Scientist: The target is a 3-hydroxymyristoyl/3-hydroxydecanoyl-(acyl carrier protein) dehydratase from Chengkuizengella, or possibly one domain of it: MLPQKWPFRFIDHITAYKQREYIRGTYYISQTTSIIKDQIQTFPASFITEGLAQLAVIFITLETKPLEENEVPLLGSIKMESFQDLPWHLEKVKYEISPIKIFDSQAVLYGVASVENKVICKGELSVAKSIR

The starting design is a 75-residue minibinder: MKRISYDLHYYDGTVYAHVSERDDDTGREQLLIRATYDADGNLRVAYAAEDVSPEKVEEVLALVKRLARYFGGLQ

In silico complex, binder last:
């Protein structure tokens, strides 16, 4: 599902997928390595933004035909609004990606992340599959 | 309440990142960081506000670098 070259994954599970409607996933904050926790005081909002981007890439690969040998999934843009970094004691982040508009090999998507049923990050992403 | 907006986009081989903050209590909006990551792999900070922590700058640069692999695959 994710490209093999991604150095960090901020999605632990895909929890739901409904074609043309949404994909949902989770990230357990406790899965962040203790080395990172020792170096920074809070779970950064940028990890959540990256998790939503990763889920958006997965969604377009599921909504469209499999990547051809010379195709790659691309972001065109991200505009995300985040409300706070998170304390490490929280259990998990829930993600949802839903389509605003899907074309044959590209999409404009809406992403939402929440913790304990409170939205902590939301915004829009554009993604595409393109020839290298 | 403070909101941080991450606005990243790709144009002509370069990823552009604008990070801003809105303070809902005062209504003030402030550009925090402007950065670019070009096709040659050069990551540059074009602007950083004086009150932005080095930790936040490092976080944004790391995000831009990690996400850059998803932008601009037309080479």
């Amino acid at each position: 599902m994710l490209p093999q070259k991604w150095p960090f994954r901020f999605i632990d599970h895909i929890t739901a997928y409904k074609q043309r409607e949404y994909i949902r996933g989770t990230y357990y904050i406790s899965q962040t390595t203790s080395i990172i926790k020792d170096q920074i005081q809070t779970f950064p909002a940028s990890f959540i933004t990256e998790g939503l981007a990763q889920l958006a890439v997965i969604f377009i690969t599921l909504e469209t035909k499999p990547l051809e040998e010379n195709e790659v999934p691309l972001l065109g843009s991200i505009k995300m609004e985040s409300f706070q970094d998170l304390p490490w004691h929280l259990e998990k982040v829930k993600y949802e990606i839903s389509p605003i508009k899907i074309f044959d090999s590209q999409a404009v998507l809406y992403g939402v992340a929440s913790v304990e049923n409170k939205v902590i990050c939301k915004g829009e992403l554009s993604v595409a599959k393109s020839i290298r | 309440m403070k909101r941080i907006s991450y606005d990243l986009h790709y144009y002509d081989g370069t990823v552009y990142a604008h990070v801003s903050e809105r303070d809902d209590d005062t209504g003030r909006e402030q550009l925090l960081i402007r950065a670019t990551y070009d096709a040659d792999g050069n990551l540059r900070v074009a602007y950083a506000a004086e009150d932005v922590s080095p930790e936040k700058v490092e976080e944004v640069l790391a995000l831009v670098k990690r996400l850059a692999r998803y932008f601009g695959g037309l080479q």

Where do they meet?

Colleague: The binder's first strand pairs with the target strand from Gly76 to Ser82, while its helix lies against the target's Trp6, Ser46, Glu50 and Leu75. All structures and binding outcomes here are computed, not measured.

Scientist: If we introduce G73N, should we expect the binder to improve?

Colleague: No, expect no meaningful change. The binder's loop residue Gly73 only grazes the target's Leu74 and Arg132, and asparagine finds no lasting contact. We keep glycine.

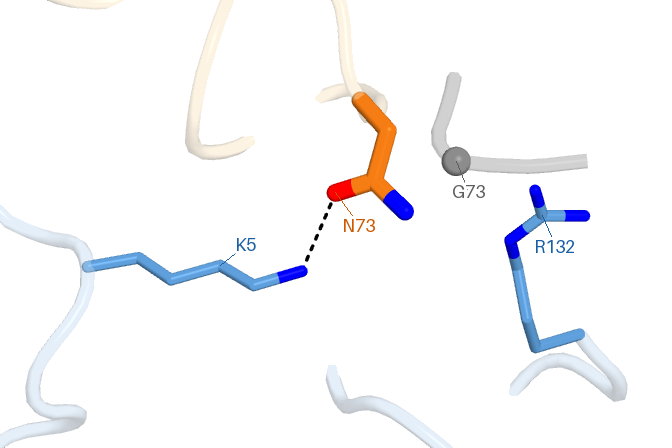
G73N near target Lys5 and Arg132, with the old binder overlaid on the new pose; old side chains are gray, new ones orange and target residues blue. Dashes in these pictures mark polar contacts in a single prediction; the description keeps to bonds found in a majority of the models.

Scientist: Would it bind better or worse after K2M?

Colleague: Neither, it is predicted to be similar. Both side chains at this strand position merely brush the target around Ser82 and Phe83, so lysine stays.

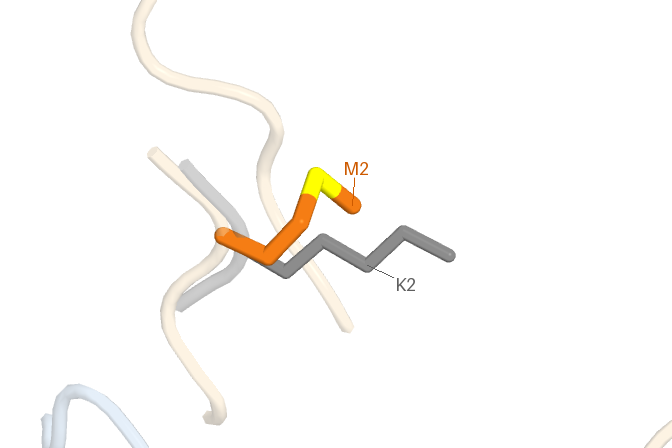
K2M, with no target residue close enough to draw.

Scientist: Is the L67M mutant an improvement or a regression?

Colleague: A predicted improvement, and it becomes the running best. In the binder's helix, leucine rests against target Glu50, while methionine also reaches Ala53 and Ile78. Its longer, flexible side chain probably fills the space between the target's helix and strand.

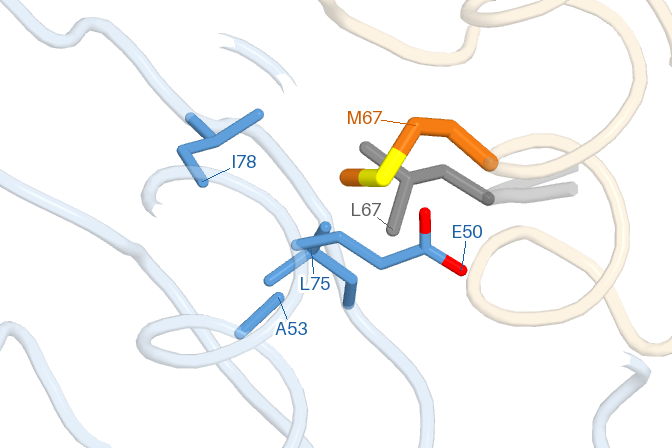
L67M with target Glu50, Ala53, Leu75 and Ile78.

Scientist: If we add I4H, should we expect a gain?

Colleague: No, expect a decline. Either residue makes the same backbone hydrogen bond to target Ser82, so the contacts don't explain it. Isoleucine's preference for strands may matter, and we keep it.

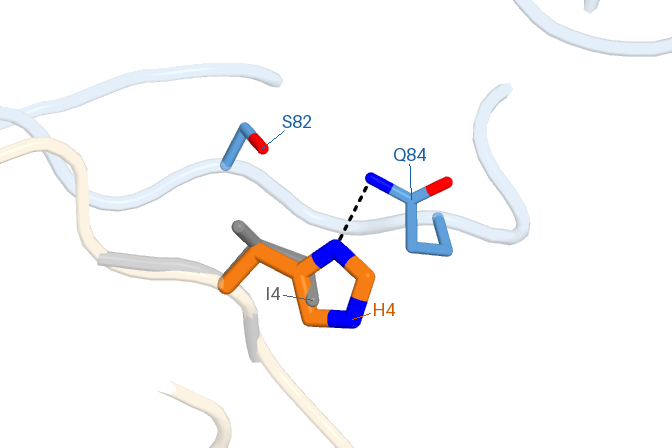
I4H with target Ser82 and Gln84.

Scientist: Better or worse after R69Y?

Colleague: Neither, the prediction is similar. This helix position trades a hydrogen bond to the backbone of target Lys5 for packing against Pro7, apparently an even exchange. Arginine stays.

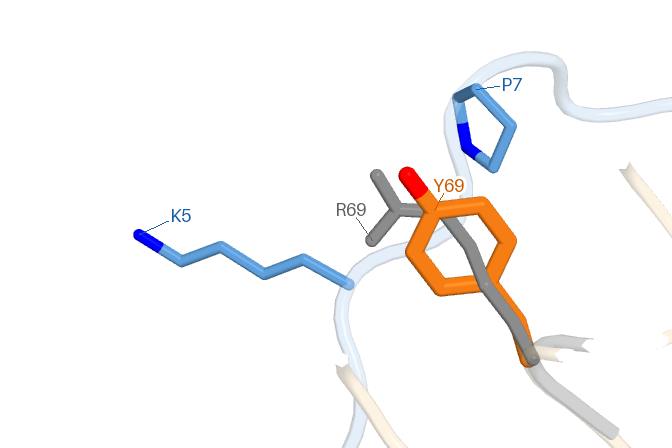
R69Y with target Lys5 and Pro7.

Scientist: How does Y70L compare with the running best?

Colleague: It is a predicted improvement, and we carry it forward. The binder's Tyr70 touches target Trp6 and Leu75 and hydrogen-bonds to Glu50 and Gln54. Leucine gives up those side-chain bonds but nestles against Ala53, Gln54 and Leu75, keeping the backbone bond to Leu75. A compact hydrophobic fit seems to count for more here.

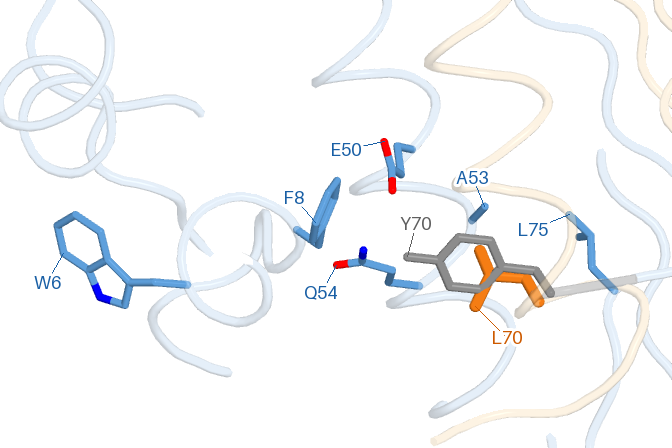
Y70L with target Trp6, Phe8, Glu50, Ala53, Gln54 and Leu75.

Scientist: Should we expect L8K to help?

Colleague: No, expect a steep decline, so leucine stays. The binder's Leu8 pairs its backbone with target Ile78 and packs against that side chain. With lysine, no reliable bound arrangement emerges, plausibly because a charge is costly on this greasy patch.

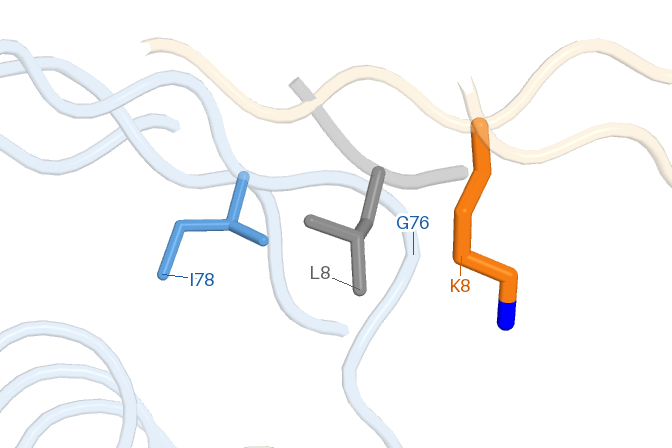
L8K overlaid on the earlier design's pose, with target Gly76 and Ile78.

Scientist: Would binding be better or worse after Y6F?

Colleague: Far worse, by prediction, and we keep tyrosine. The binder's Tyr6 lies against target Ser46 and makes a backbone bond to Met80. With phenylalanine, the binder's placement becomes uncertain. Only a hydroxyl is removed, which suggests it matters, though these contacts don't show why.

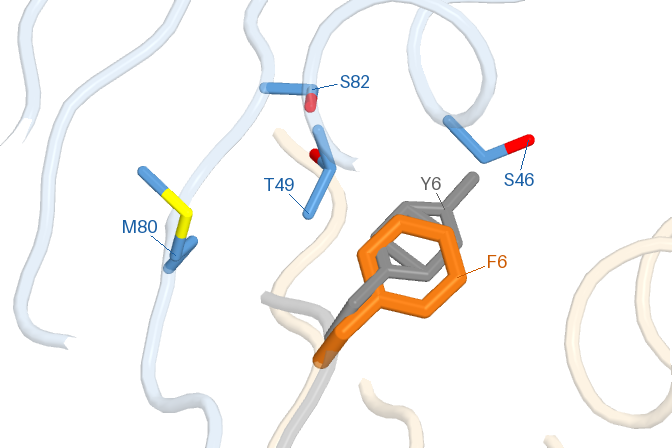
Y6F with target Ser46, Thr49, Met80 and Ser82.

Scientist: Is L63F an improvement or a regression?

Colleague: A large predicted improvement, and the new running best. Leucine in this helix position touches target Ser46 and Glu50, whereas phenylalanine covers Ser46 and Thr49. The binder's strand also gains packing, Ile4 against target Ser82 and Gln84, and Tyr6 against target Ala45. The broad ring may seat both helix and strand more snugly, outweighing the loss of the salt bridge from binder Arg3 to target Glu81.

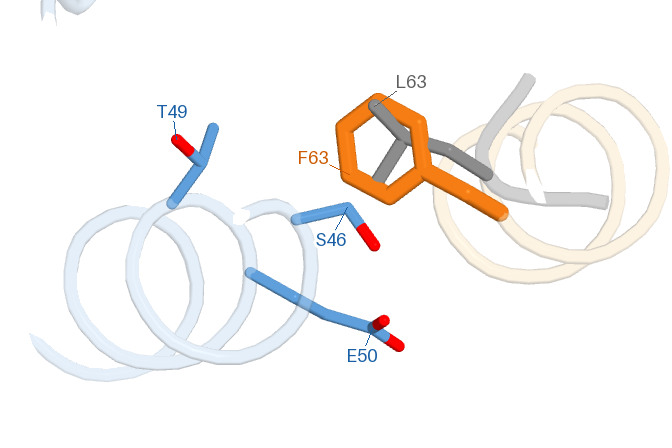
L63F with target Ser46, Thr49 and Glu50.

Scientist: If we introduce G73P, should the binder improve?

Colleague: No, expect a decline, so glycine remains. It has no stable contact here, and proline only skims target Leu74. Farther away, the binder's Glu55 and Glu58 lose target Leu2. Since asparagine is tolerated, proline's rigid backbone may be the problem.

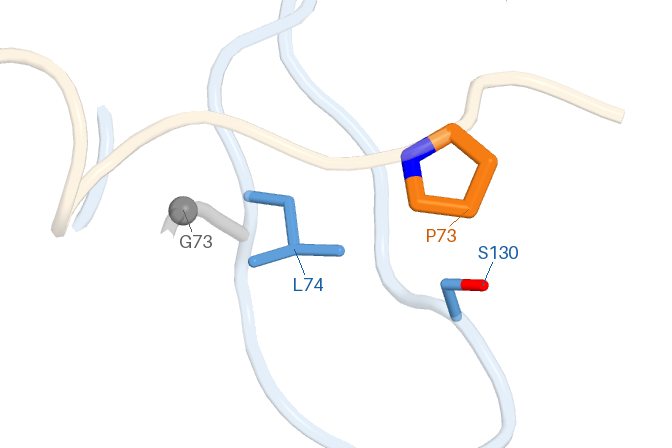
G73P with target Leu74 and Ser130, the old binder overlaid on the new pose.

Scientist: Better or worse after F71H?

Colleague: Worse, the prediction says, and we drop it. The binder's Phe71, late in the helix, covers target Leu75, Gly76 and Ser77. Histidine shifts toward Leu74 and hydrogen-bonds to the Leu75 backbone, while binder Leu8 loses its packing on target Ile78. A polar ring seems to suit this spot less well.

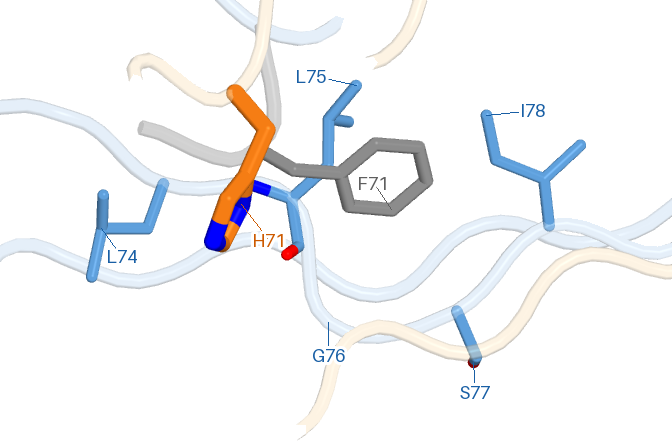
F71H with target Leu74, Leu75, Gly76, Ser77 and Ile78.

Scientist: And is F71M an improvement or a regression?

Colleague: Neither; it is predicted to perform on par. Of the same target contacts, methionine keeps only Leu75, so hydrophobic character may matter more than a ring. Phenylalanine stays.

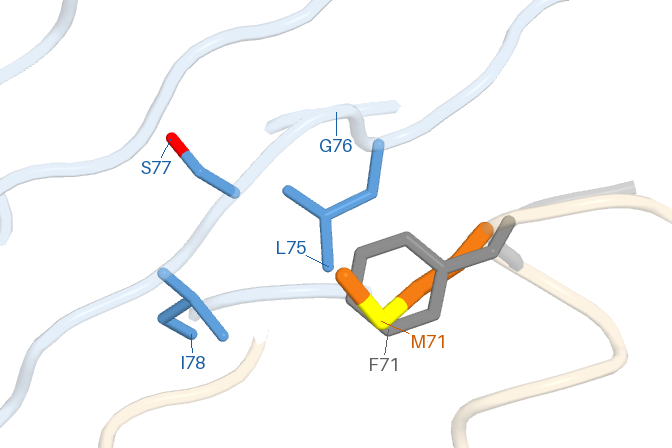
F71M with target Leu75, Gly76, Ser77 and Ile78.

Scientist: Should we expect a gain from E59S?

Colleague: No, expect a decline. From the binder's helix, Glu59 lies against target Trp6 and Pro44 and hydrogen-bonds to Ser46. Serine holds none of these contacts, presumably being too short, so we keep glutamate.

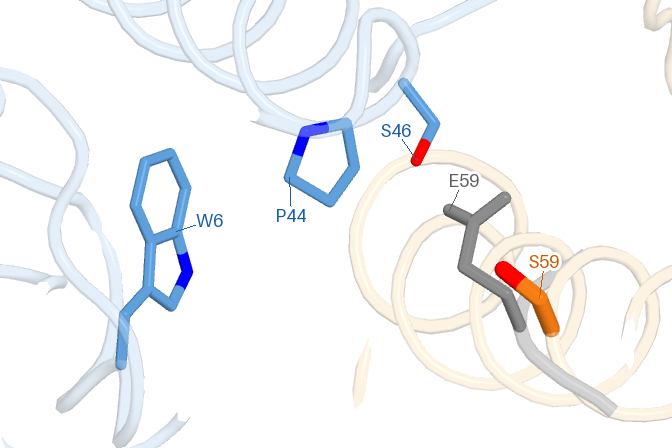
E59S with target Trp6, Pro44 and Ser46.

Scientist: Would it bind better or worse after D7N?

Colleague: The prediction is worse, and aspartate stays. Both residues at this strand position sit against target Lys79. Lost charge attraction is a plausible cause, although no salt bridge appears.

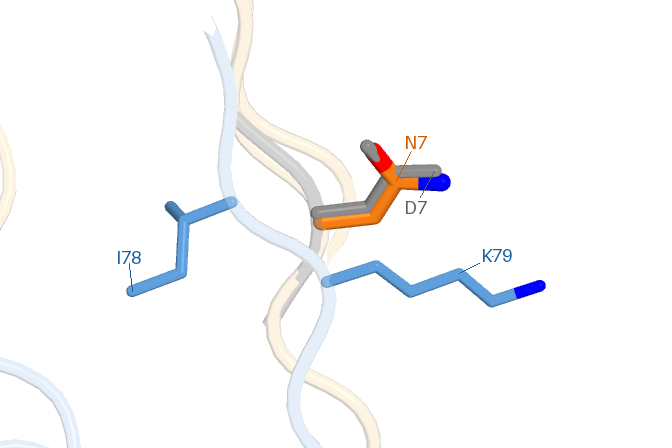
D7N with target Ile78 and Lys79.

Scientist: Where does E55Y stand against the running best?

Colleague: On par, as modelled. Glutamate, early in the binder's helix, rests on target Leu2, while tyrosine just grazes Gln39 and Ile40. The Leu2 contact looks dispensable, but the edit offers no advantage and isn't kept.

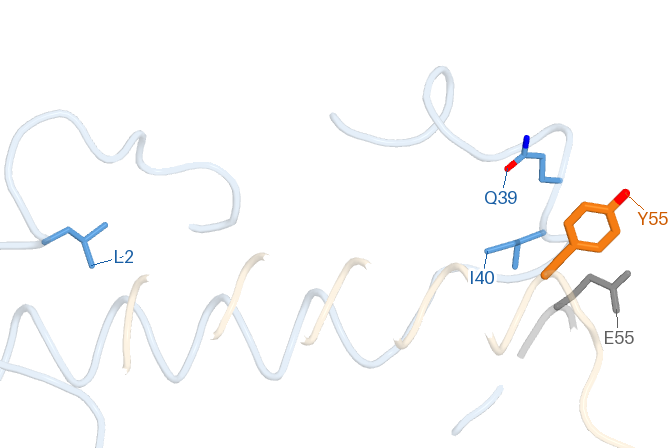
E55Y with target Leu2, Gln39 and Ile40.

Scientist: If we introduce L70I, should we expect an improvement?

Colleague: No, expect a decline, so leucine stays. Isoleucine keeps the packing and backbone bond with target Leu75 but loses Ala53 and Gln54. Branching next to the backbone probably gives it the wrong shape to reach them.

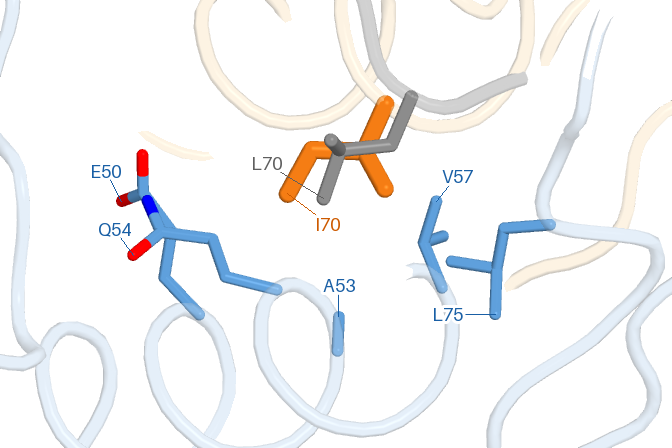
L70I with target Glu50, Ala53, Gln54, Val57 and Leu75.

Scientist: Which design comes out best overall?

Colleague: The one carrying L63F+L67M+Y70L, predicted to bind far better than the start, with a confidently modelled interface: MKRISYDLHYYDGTVYAHVSERDDDTGREQLLIRATYDADGNLRVAYAAEDVSPEKVEEVLAFVKRMARLFGGLQ

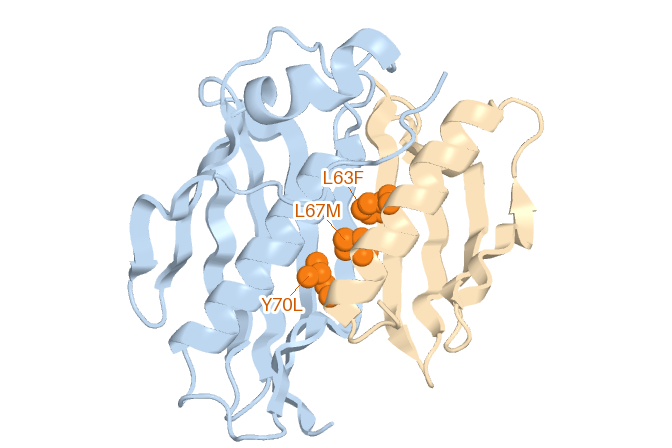
The final complex, with the target pale blue, the binder pale orange and the side chains that differ from the start as orange spheres.

Scientist: So what does this target want from a binder?

Colleague: The predictions favor a strand paired with the target's Gly76 to Ser82, beside a helix with well-fitted hydrophobic side chains. On that helix, they favor Phe63 over target Ser46 and Thr49, Met67 reaching Ala53 and Ile78, Leu70 against Ala53, Gln54 and Leu75, and phenylalanine or methionine at 71. The binder's Glu59 supplies the reach to hydrogen-bond with target Ser46.

On the binder's strand, they favor Ile4, an acidic residue at 7 beside target Lys79, and hydrophobic Leu8 against target Ile78. They also favor Tyr6, whose hydroxyl bonds to the target's Ser46 backbone in the final model.

Binder positions 2, 55 and 69 tolerate the substitutions tried. The predictions argue most strongly against lysine at 8 or removing the hydroxyl at 6, and also against histidine at 4 or 71, asparagine at 7, serine at 59, isoleucine at 70 and proline at 73.